# Mutating a nanobody against IacB

The target is IacB from Actinomycetes.

Target sequence: MSSTAQPMRALVAIGVTERFFAAPESERKAVFLATKTAFAGLAGRFGVRVLGTFDDDTLQIGPSTTFPWTCYLLLEVPGYDEVRAITNVFRETPVGDHQLWRYYKVEARLGRPLFFGEDT

Starting nanobody, numbered sequentially along the chain: EVQLVESGGGVVQPGRSLRLSCAASGFTLTDFATHWVRQAPGKGLEWIGWINRAGQAKYNPSLKSLVTISRDDSTNTLYLQMNSLRAEDTAIYYCARRGPDSPFFFLDYWGKGTLVTVSS

A model of the two together, with the target as the first chain:
């Protein structure tokens, strides 16, 4: 008997903190490599679907009032635990004597699909 | 052979203005976000601002009234205009490029920098 659980969508916004810029070059390079490794195979590891990922480099309409975000992950997720697990990657991934969250700010939104783009 | 070459630094009196240039080769500036960053003696790096692919500039709020970032696509050159210079603006000024495959805010190529000394 199939469950009637509805899939949800998560928008994860990621920005770089001043601690990243203040770090030596070798540390910034280590942060990049640790980030690349930590997010490899995201769909299979967390049981989610990656709908898209994109940077904030091309065009911005409407100013951000909270943080200068740099990239976004758009995911389809089964529930809250998967969003928490994905965002906790920043807290749990070591880089030198620190974790990734020293160098990043992260916010997540979880919701359901809306009517935008429907033909009716 | 991606290269970024800063120029226009030197000794300048307080209250004056200075325009720095960053000549890019091996890539086209309209294909990447590019940044200005500075380092005062004995201090960490300080982000000044960036220009996105569409040519929209965003600035460090503490510097916004003092700087303007622009780009000349025909010469593939990035500019930093600095006004009302003060002694605390003494620094090495770098231009840097956001990495083409980076899912995050990673600056993959940097110039060697140009020294600005604000002294009476």
């Amino acid at each position: 008997m199939s469950s009637t659980a509805q899939p949800m969508r998560a928008l994860v916004a990621i920005g770089v903190t001043e601690r990243f810029f203040a770090a030596p070059e070798s540390e910034r390079k280590a942060v990049f490599l640790a980030t690349k490794t930590a997010f490899a195979g995201l769909a299979g590891r967390f049981g989610v679907r990656v709908l898209g990922t994109f940077d904030d480099d091309t065009l911005q309409i409407g100013p951000s009032t909270t943080f200068p975000w740099t990239c976004y992950l758009l995911l389809e997720v089964p529930g809250y635990d998967e969003v928490r697990a994905i965002t906790n990657v920043f807290r749990e991934t070591p880089v030198g004597d620190h974790q990734l969250w020293r160098y990043y700010k992260v916010e997540a939104r979880l919701g359901r699909p809306l009517f935008f783009g429907e033909d009716t | 052979e991606v290269q970024l070459v800063e120029s226009g630094g030197g000794v300048v009196q307080p209250g004056r203005s200075l325009r720095l240039s960053c000549a890019a080769s091996g890539f086209t500036l309209t294909d990447f976000a590019t940044h200005w960053v500075r380092q005062a003696p004995g201090k960490g790096l300080e982000w000044i601002g960036w220009i996105n692919r569409a040519g929209q500039a965003k600035y460090n709020p503490s510097l916004k009234s003092l700087v303007t970032i622009s780009r000349d696509d025909s010469t593939n050159t990035l500019y930093l205009q600095m006004n009302s210079l003060r002694a605390e603006d003494t620094a090495i000024y770098y231009c840097a490029r956001r990495g083409p495959d980076s899912p995050f805010f990673f600056l993959d190529y940097w110039g060697k920098g140009t020294l600005v000394t604000v002294s009476s």

Every structure and outcome here is a computed prediction, and nothing has been measured.

## The CDR2 edge and the CDR3 tip

Step 1 makes K58R in CDR2, where the lysine lies against target Q60 and hydrogen bonds to it. The mutation is predicted to be harmless but brings no gain, so the starting sequence remains the working design. Arginine keeps the bond to Q60 and reaches target P63. One long, positive side chain seems to stand in for the other.

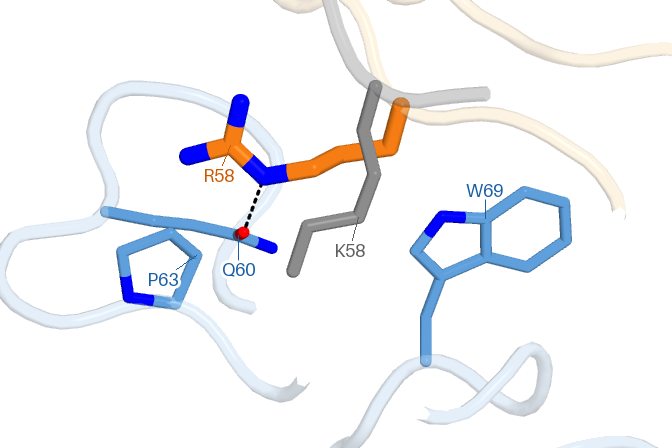
K58R beside target Q60, P63 and W69, with the old side chain in gray, the new one in orange and target residues in blue. These views use one predicted model apiece and draw its polar contacts as dashes; the discussion ignores those that don't recur across predictions.

Step 2, F104N, replaces a CDR3 ring that touches target I14, T35, F39, C71 and Y104. This is predicted to be helpful, and N104 enters the working design. The asparagine only grazes target D55, D57 and T70, and binder A33 loses contact with D57. The contacts do not explain the gain, though a smaller residue may let the loop settle more comfortably.

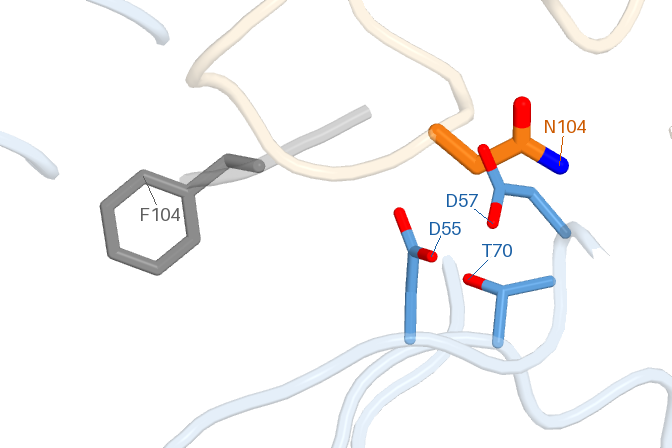
F104N near target D55, D57 and T70, with the old binder laid onto the new pose.

In step 3, S102Q lengthens a CDR3 serine that rests on target F32. The change is predicted to be very harmful and is dropped. Glutamine makes only faint contact with target D55. Binder N104 settles against target T70, while binder F105 trades target F21 and T70 for F20 and Y104. The longer side chain probably fits poorly and displaces its neighbors.

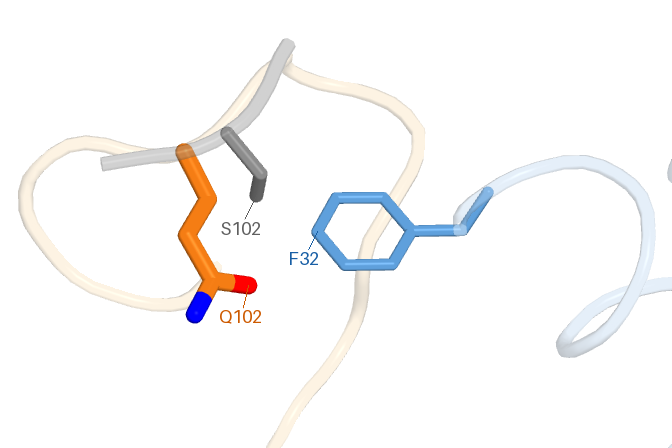
S102Q next to target F32.

## Around target D55, D57 and T58

Step 4 is R98G, removing a CDR3 arginine that forms salt bridges with target D55 and D57. It is predicted to be harmful, so R98 stays. Glycine has no lasting contact with the target, and binder L45 leaves target F21. New hydrogen bonds, from binder K58 to the target W69 backbone and from binder N104 to target T70, apparently cannot replace the charge pairing.

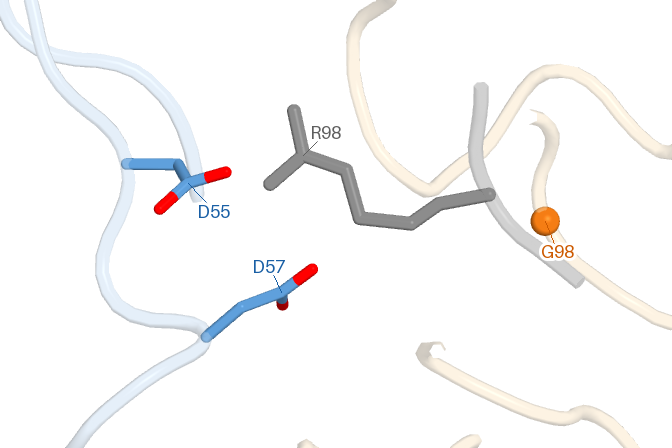
R98G with target D55 and D57.

Step 5 tries R53S in CDR2. The arginine lies along target D57 and T58, and its backbone hydrogen bonds to that of D57. Serine is predicted to be very harmful and is not kept. The variant cannot be placed reliably on the target, so there are no new contacts to read. Lost length, lost charge or both could be responsible.

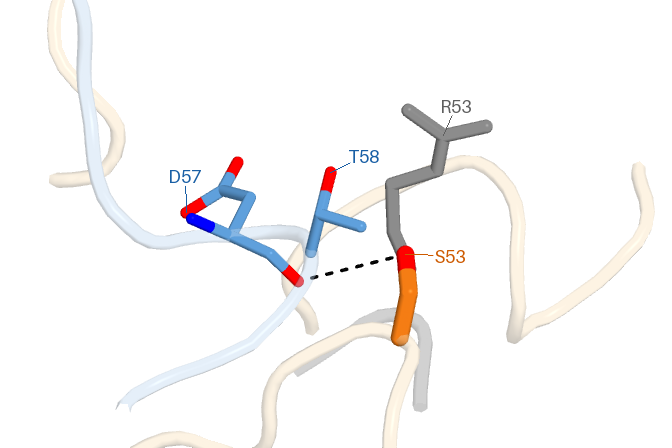
R53S with target D57 and T58.

Step 6, R53M, puts a long, neutral side chain in place of the same arginine beside target D57 and T58. The prediction is that it is harmful, and R53 remains. Methionine preserves the backbone bond and touches both residues. Elsewhere, binder A33 and N60 gain contacts while L45 and N52 lose some. Because methionine costs less than serine, length probably helps, with positive charge adding something near the acidic D57.

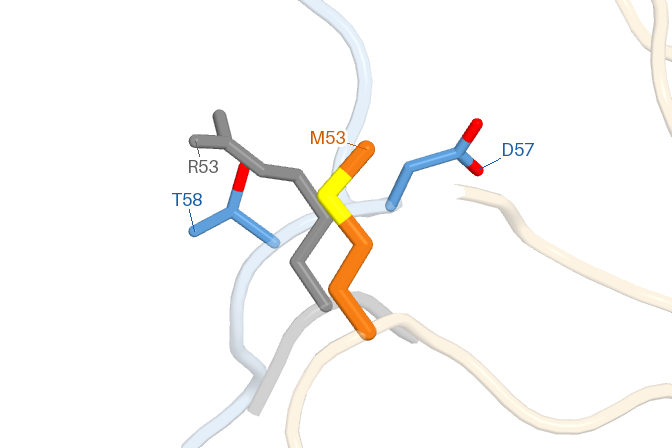
R53M alongside target D57 and T58.

## The aromatic patch and the Q60 loop

Step 7 combines Q56D + K58S + F105R. Binder Q56 and K58 hydrogen bond to target Q60, K58 also touches target P68, and binder F105 sits against target V16, F21 and T70. Together the mutations are predicted to be very harmful, and they are discarded. No dependable binding arrangement emerges. A charge in a largely nonpolar site is a plausible cause, but it cannot be separated from the CDR2 changes.

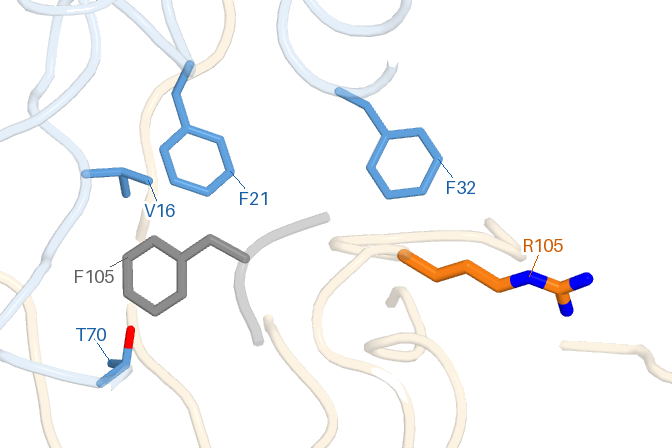
F105R among target V16, F21, F32 and T70, with the variant laid onto the earlier design's pose.

Step 8 makes L107Y at a CDR3 leucine that just brushes target F21. Tyrosine is predicted to be very harmful, so leucine stays. The modelled complex is too uncertain to supply contacts. The ring may not fit this version of the loop, or its hydroxyl may be buried without a partner.

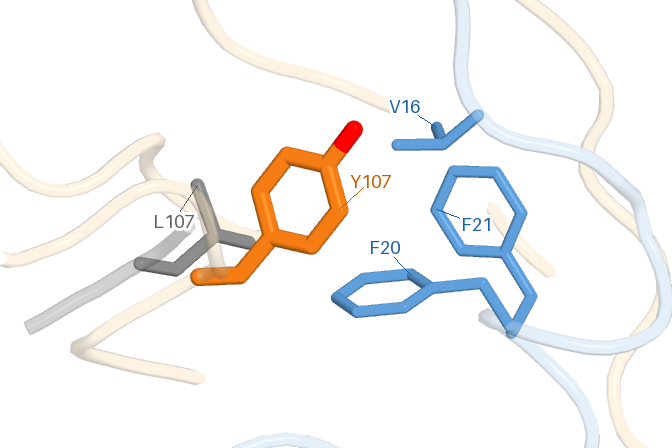
L107Y near target V16, F20 and F21.

With F106G, step 9 removes a CDR3 ring that lies against target F20 and F32. The loss is predicted to be very harmful, and the working design keeps F106. No trustworthy pose remains. Glycine likely leaves a gap between aromatic surfaces and also loosens the loop.

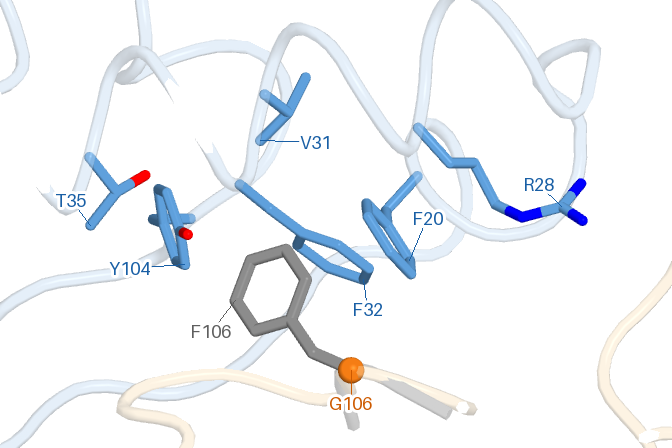
F106G amid target F20, R28, V31, F32, T35 and Y104.

Step 10 tests K58R + G99D + S102E. Binder K58 contacts target Q60 and P68, G99 has no regular partner, and S102 touches target F32. The set is predicted to be very harmful and is left behind. The binder's position becomes uncertain. Added negative charge near the target's aspartates, or crowding at binder position 102, could be the cause, though neither is tested alone here.

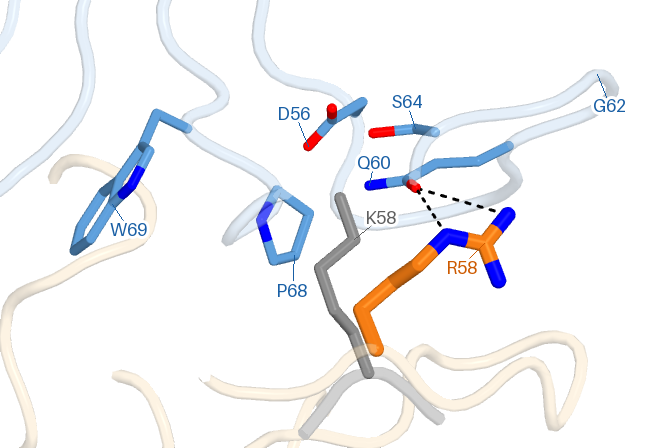
K58R with nearby target residues, including D56, Q60, P68 and W69.

Step 11 makes K58R alone, replacing the lysine that bonds to target Q60 and touches P68. This time it is predicted to be helpful, and R58 joins the working design. Arginine both hydrogen bonds to Q60 and lies against it, while binder L45 loses contact with target F21. The background differs from step 1 only by F104N, suggesting that a CDR3 change can alter the value of a CDR2 residue. The result also points to the acidic pair as the trouble in step 10.

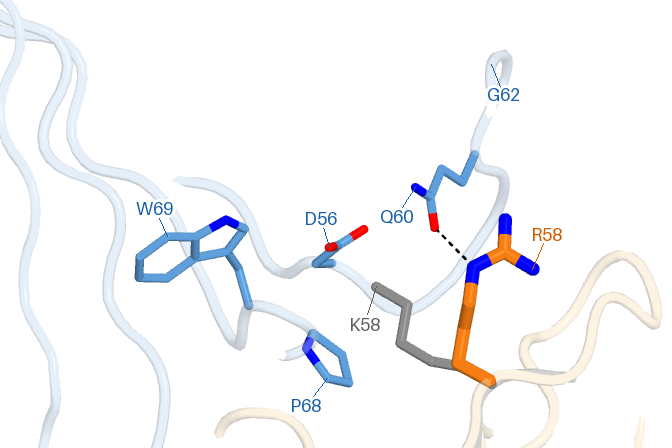
K58R beside target D56, Q60, G62, P68 and W69.

## CDR3 against target F21, F32 and T70

Step 12 introduces F32Y + T34V + S102G. The binder's F32 and T34, in CDR1, make no stable target contact, while its S102 rests on the target's own F32. Predicted to be harmless but no better, the combination is not adopted. Both CDR1 positions stay out of the interface, glycine skims target F32 and D55, and binder P103 gains target C71. The serine contact appears dispensable in this setting.

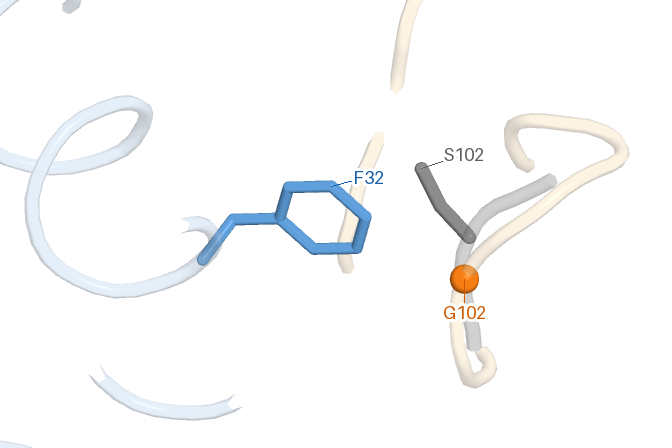
S102G beside target F32.

Step 13 changes CDR3 with P103F + L107F + D108E. Binder P103 touches target F32, L107 grazes target F21, and D108 has no steady partner. The trio is predicted to be helpful and is carried forward. F103 spans target F32, T70 and C71, F107 lies against F21, and E108 stays free of the target. Binder W50 gains target P68, while N104 loses a backbone hydrogen bond with target D55. Fuller nonpolar packing is a likely reason, but no single mutation can take the credit.

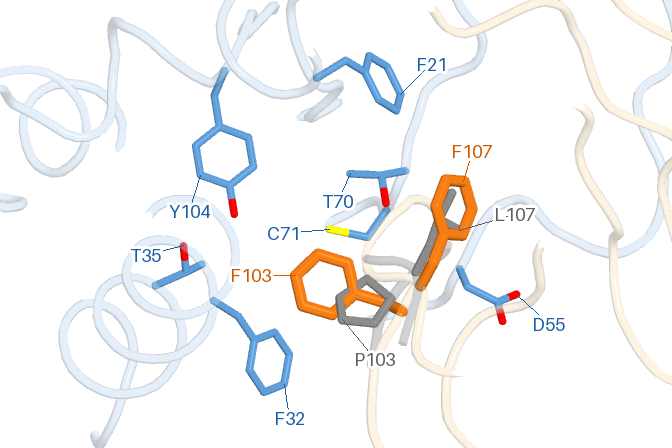
P103F and L107F with target residues including F21, F32, T70 and C71.

In step 14, F103Y adds a hydroxyl to the ring touching target F32, T70 and C71. The addition is predicted to be harmful, so F103 stays. Tyrosine keeps F32 and hydrogen bonds to target Y104, but gives up T70 and C71. Binder F106 also loses target Y104, and binder W50 loses target P68. The new bond seems to be worth less than the packing it displaces.

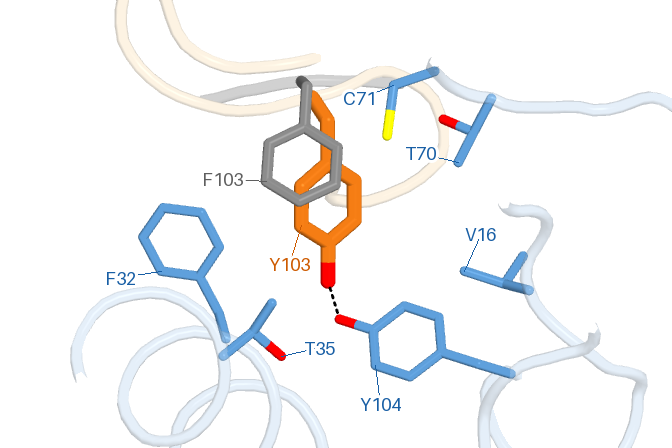
F103Y among target V16, F32, T35, T70, C71 and Y104.

Step 15, F107I, exchanges the ring on target F21 for a branched side chain. It is predicted to be very harmful and is rejected. Isoleucine hardly reaches F21, binder W47 loses target F67, and binder W50 loses target D56 and P68. Leucine also made little contact here, so isoleucine's branching close to the backbone may be an added problem that shifts the binder.

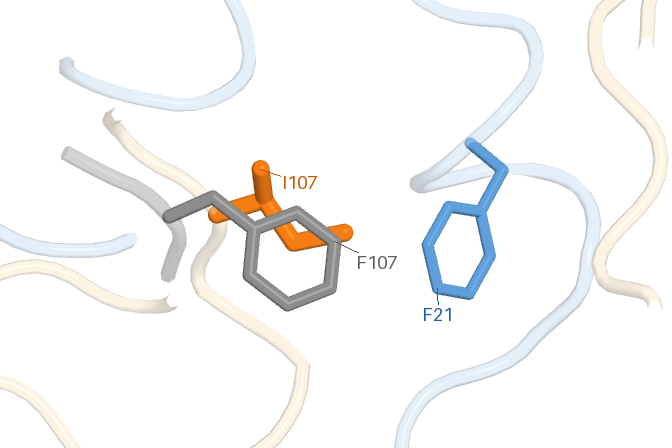
F107I next to target F21.

Step 16 uses F103W to enlarge the ring that meets target F32, T70 and C71. Tryptophan is predicted to be harmless, with no advantage, and the working design is unchanged. It retains those contacts and adds target T35. The site seems to have room for a larger ring, but extra contact need not improve a design.

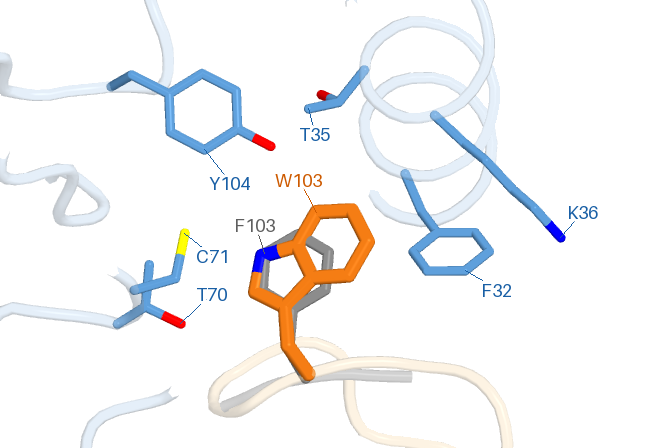
F103W with target F32, T35, K36, T70, C71 and Y104.

Step 17 applies F103P + N104P + F107L. Binder F103 touches target F32, T70 and C71, N104 lies against T70 with a backbone hydrogen bond, and F107 meets target F21. Overall the set is predicted to be harmless, though without a gain it is not kept. P103 and L107 make only light contact, while P104 sits against target D55, D57 and T70. Proline at 104 may compensate by shaping the loop, or the retained E108 may matter more than its lack of contacts suggests.

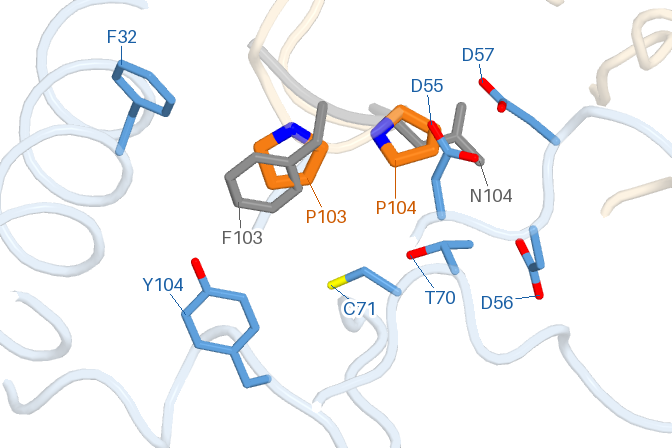
N104P and F103P near target residues including F32, D55, D57, T70 and C71.

## Side chains facing target D57 and F32

Step 18 makes R53K, where the arginine touches target D57 and T58 and shares a backbone hydrogen bond with D57. The swap is predicted to be harmless, an even trade that leaves R53 in place. Lysine preserves these contacts and adds a salt bridge to D57. Taken with serine and methionine, this suggests a preference for a long, positive side chain.

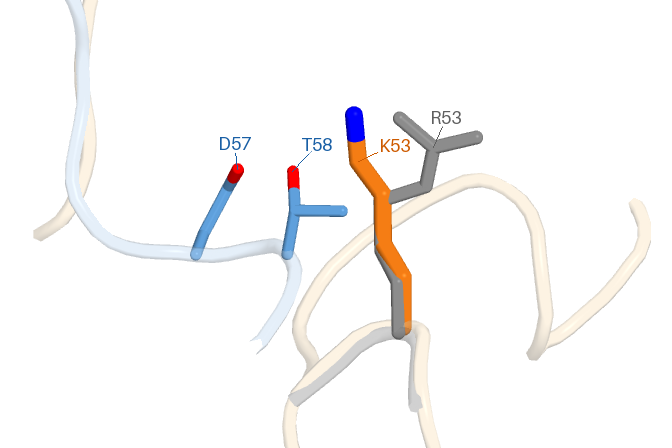
R53K beside target D57 and T58.

Step 19 tests S102G alone, removing the serine side chain that rests on target F32. Glycine is predicted to be harmless but no improvement, so S102 stays. Contact with F32 becomes faint, and binder R53 gains a hydrogen bond to target T58. Given the glutamine result, small size probably matters more here than the hydroxyl.

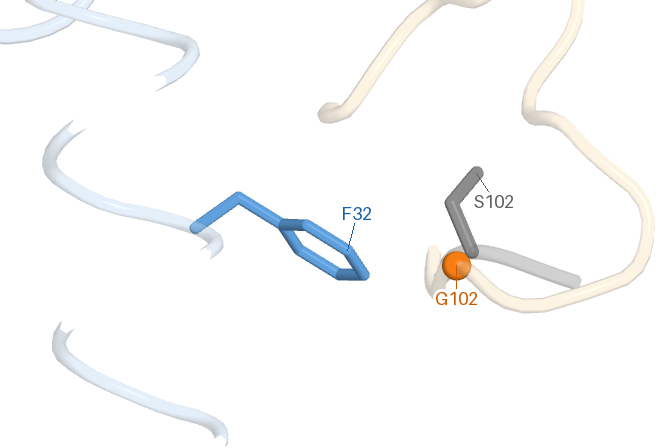
S102G next to target F32.

## The whole interface

The best design is the working design from step 13, carrying K58R + P103F + F104N + L107F + D108E. It is predicted to be far better than the starting nanobody, with moderate confidence in the modelled interface.

Final sequence: EVQLVESGGGVVQPGRSLRLSCAASGFTLTDFATHWVRQAPGKGLEWIGWINRAGQARYNPSLKSLVTISRDDSTNTLYLQMNSLRAEDTAIYYCARRGPDSFNFFFEYWGKGTLVTVSS

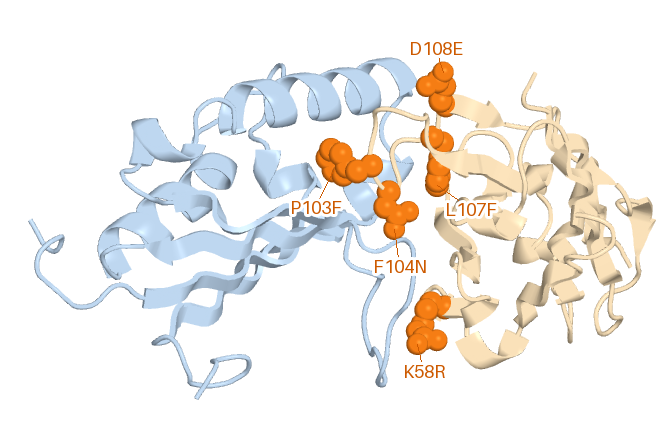
The final complex, with the target in pale blue, the binder in pale orange and side chains that differ from the start as orange spheres.

Along the target's polar stretch from D55 to Q60, the predictions favor long, positive side chains on the binder: R98 to pair with D57, arginine or lysine at 53, and arginine at 58 against Q60. Backbone hydrogen bonds from binder R53 and A54 hold this edge, with W47 and W50 packing nearby. Removing the charge at 53 or 98 is disfavored.

Against target F20, F21, F32, T70 and C71, the predictions favor a largely aromatic CDR3: phenylalanine or tryptophan at binder position 103, and phenylalanine at 105, 106 and 107. The support for F105 comes from its contacts and a combined change, and prolines at 103 and 104 with leucine at 107 do about as well as the best design. Beside the rings, compact residues are preferred, with serine or glycine at 102 and asparagine over phenylalanine at 104.

The predictions argue against glutamine at binder position 102, tyrosine at 103, glycine at 106, and tyrosine or isoleucine at 107. New charges at 99, 102 and 105 also look unfavorable, although they appear only in combinations.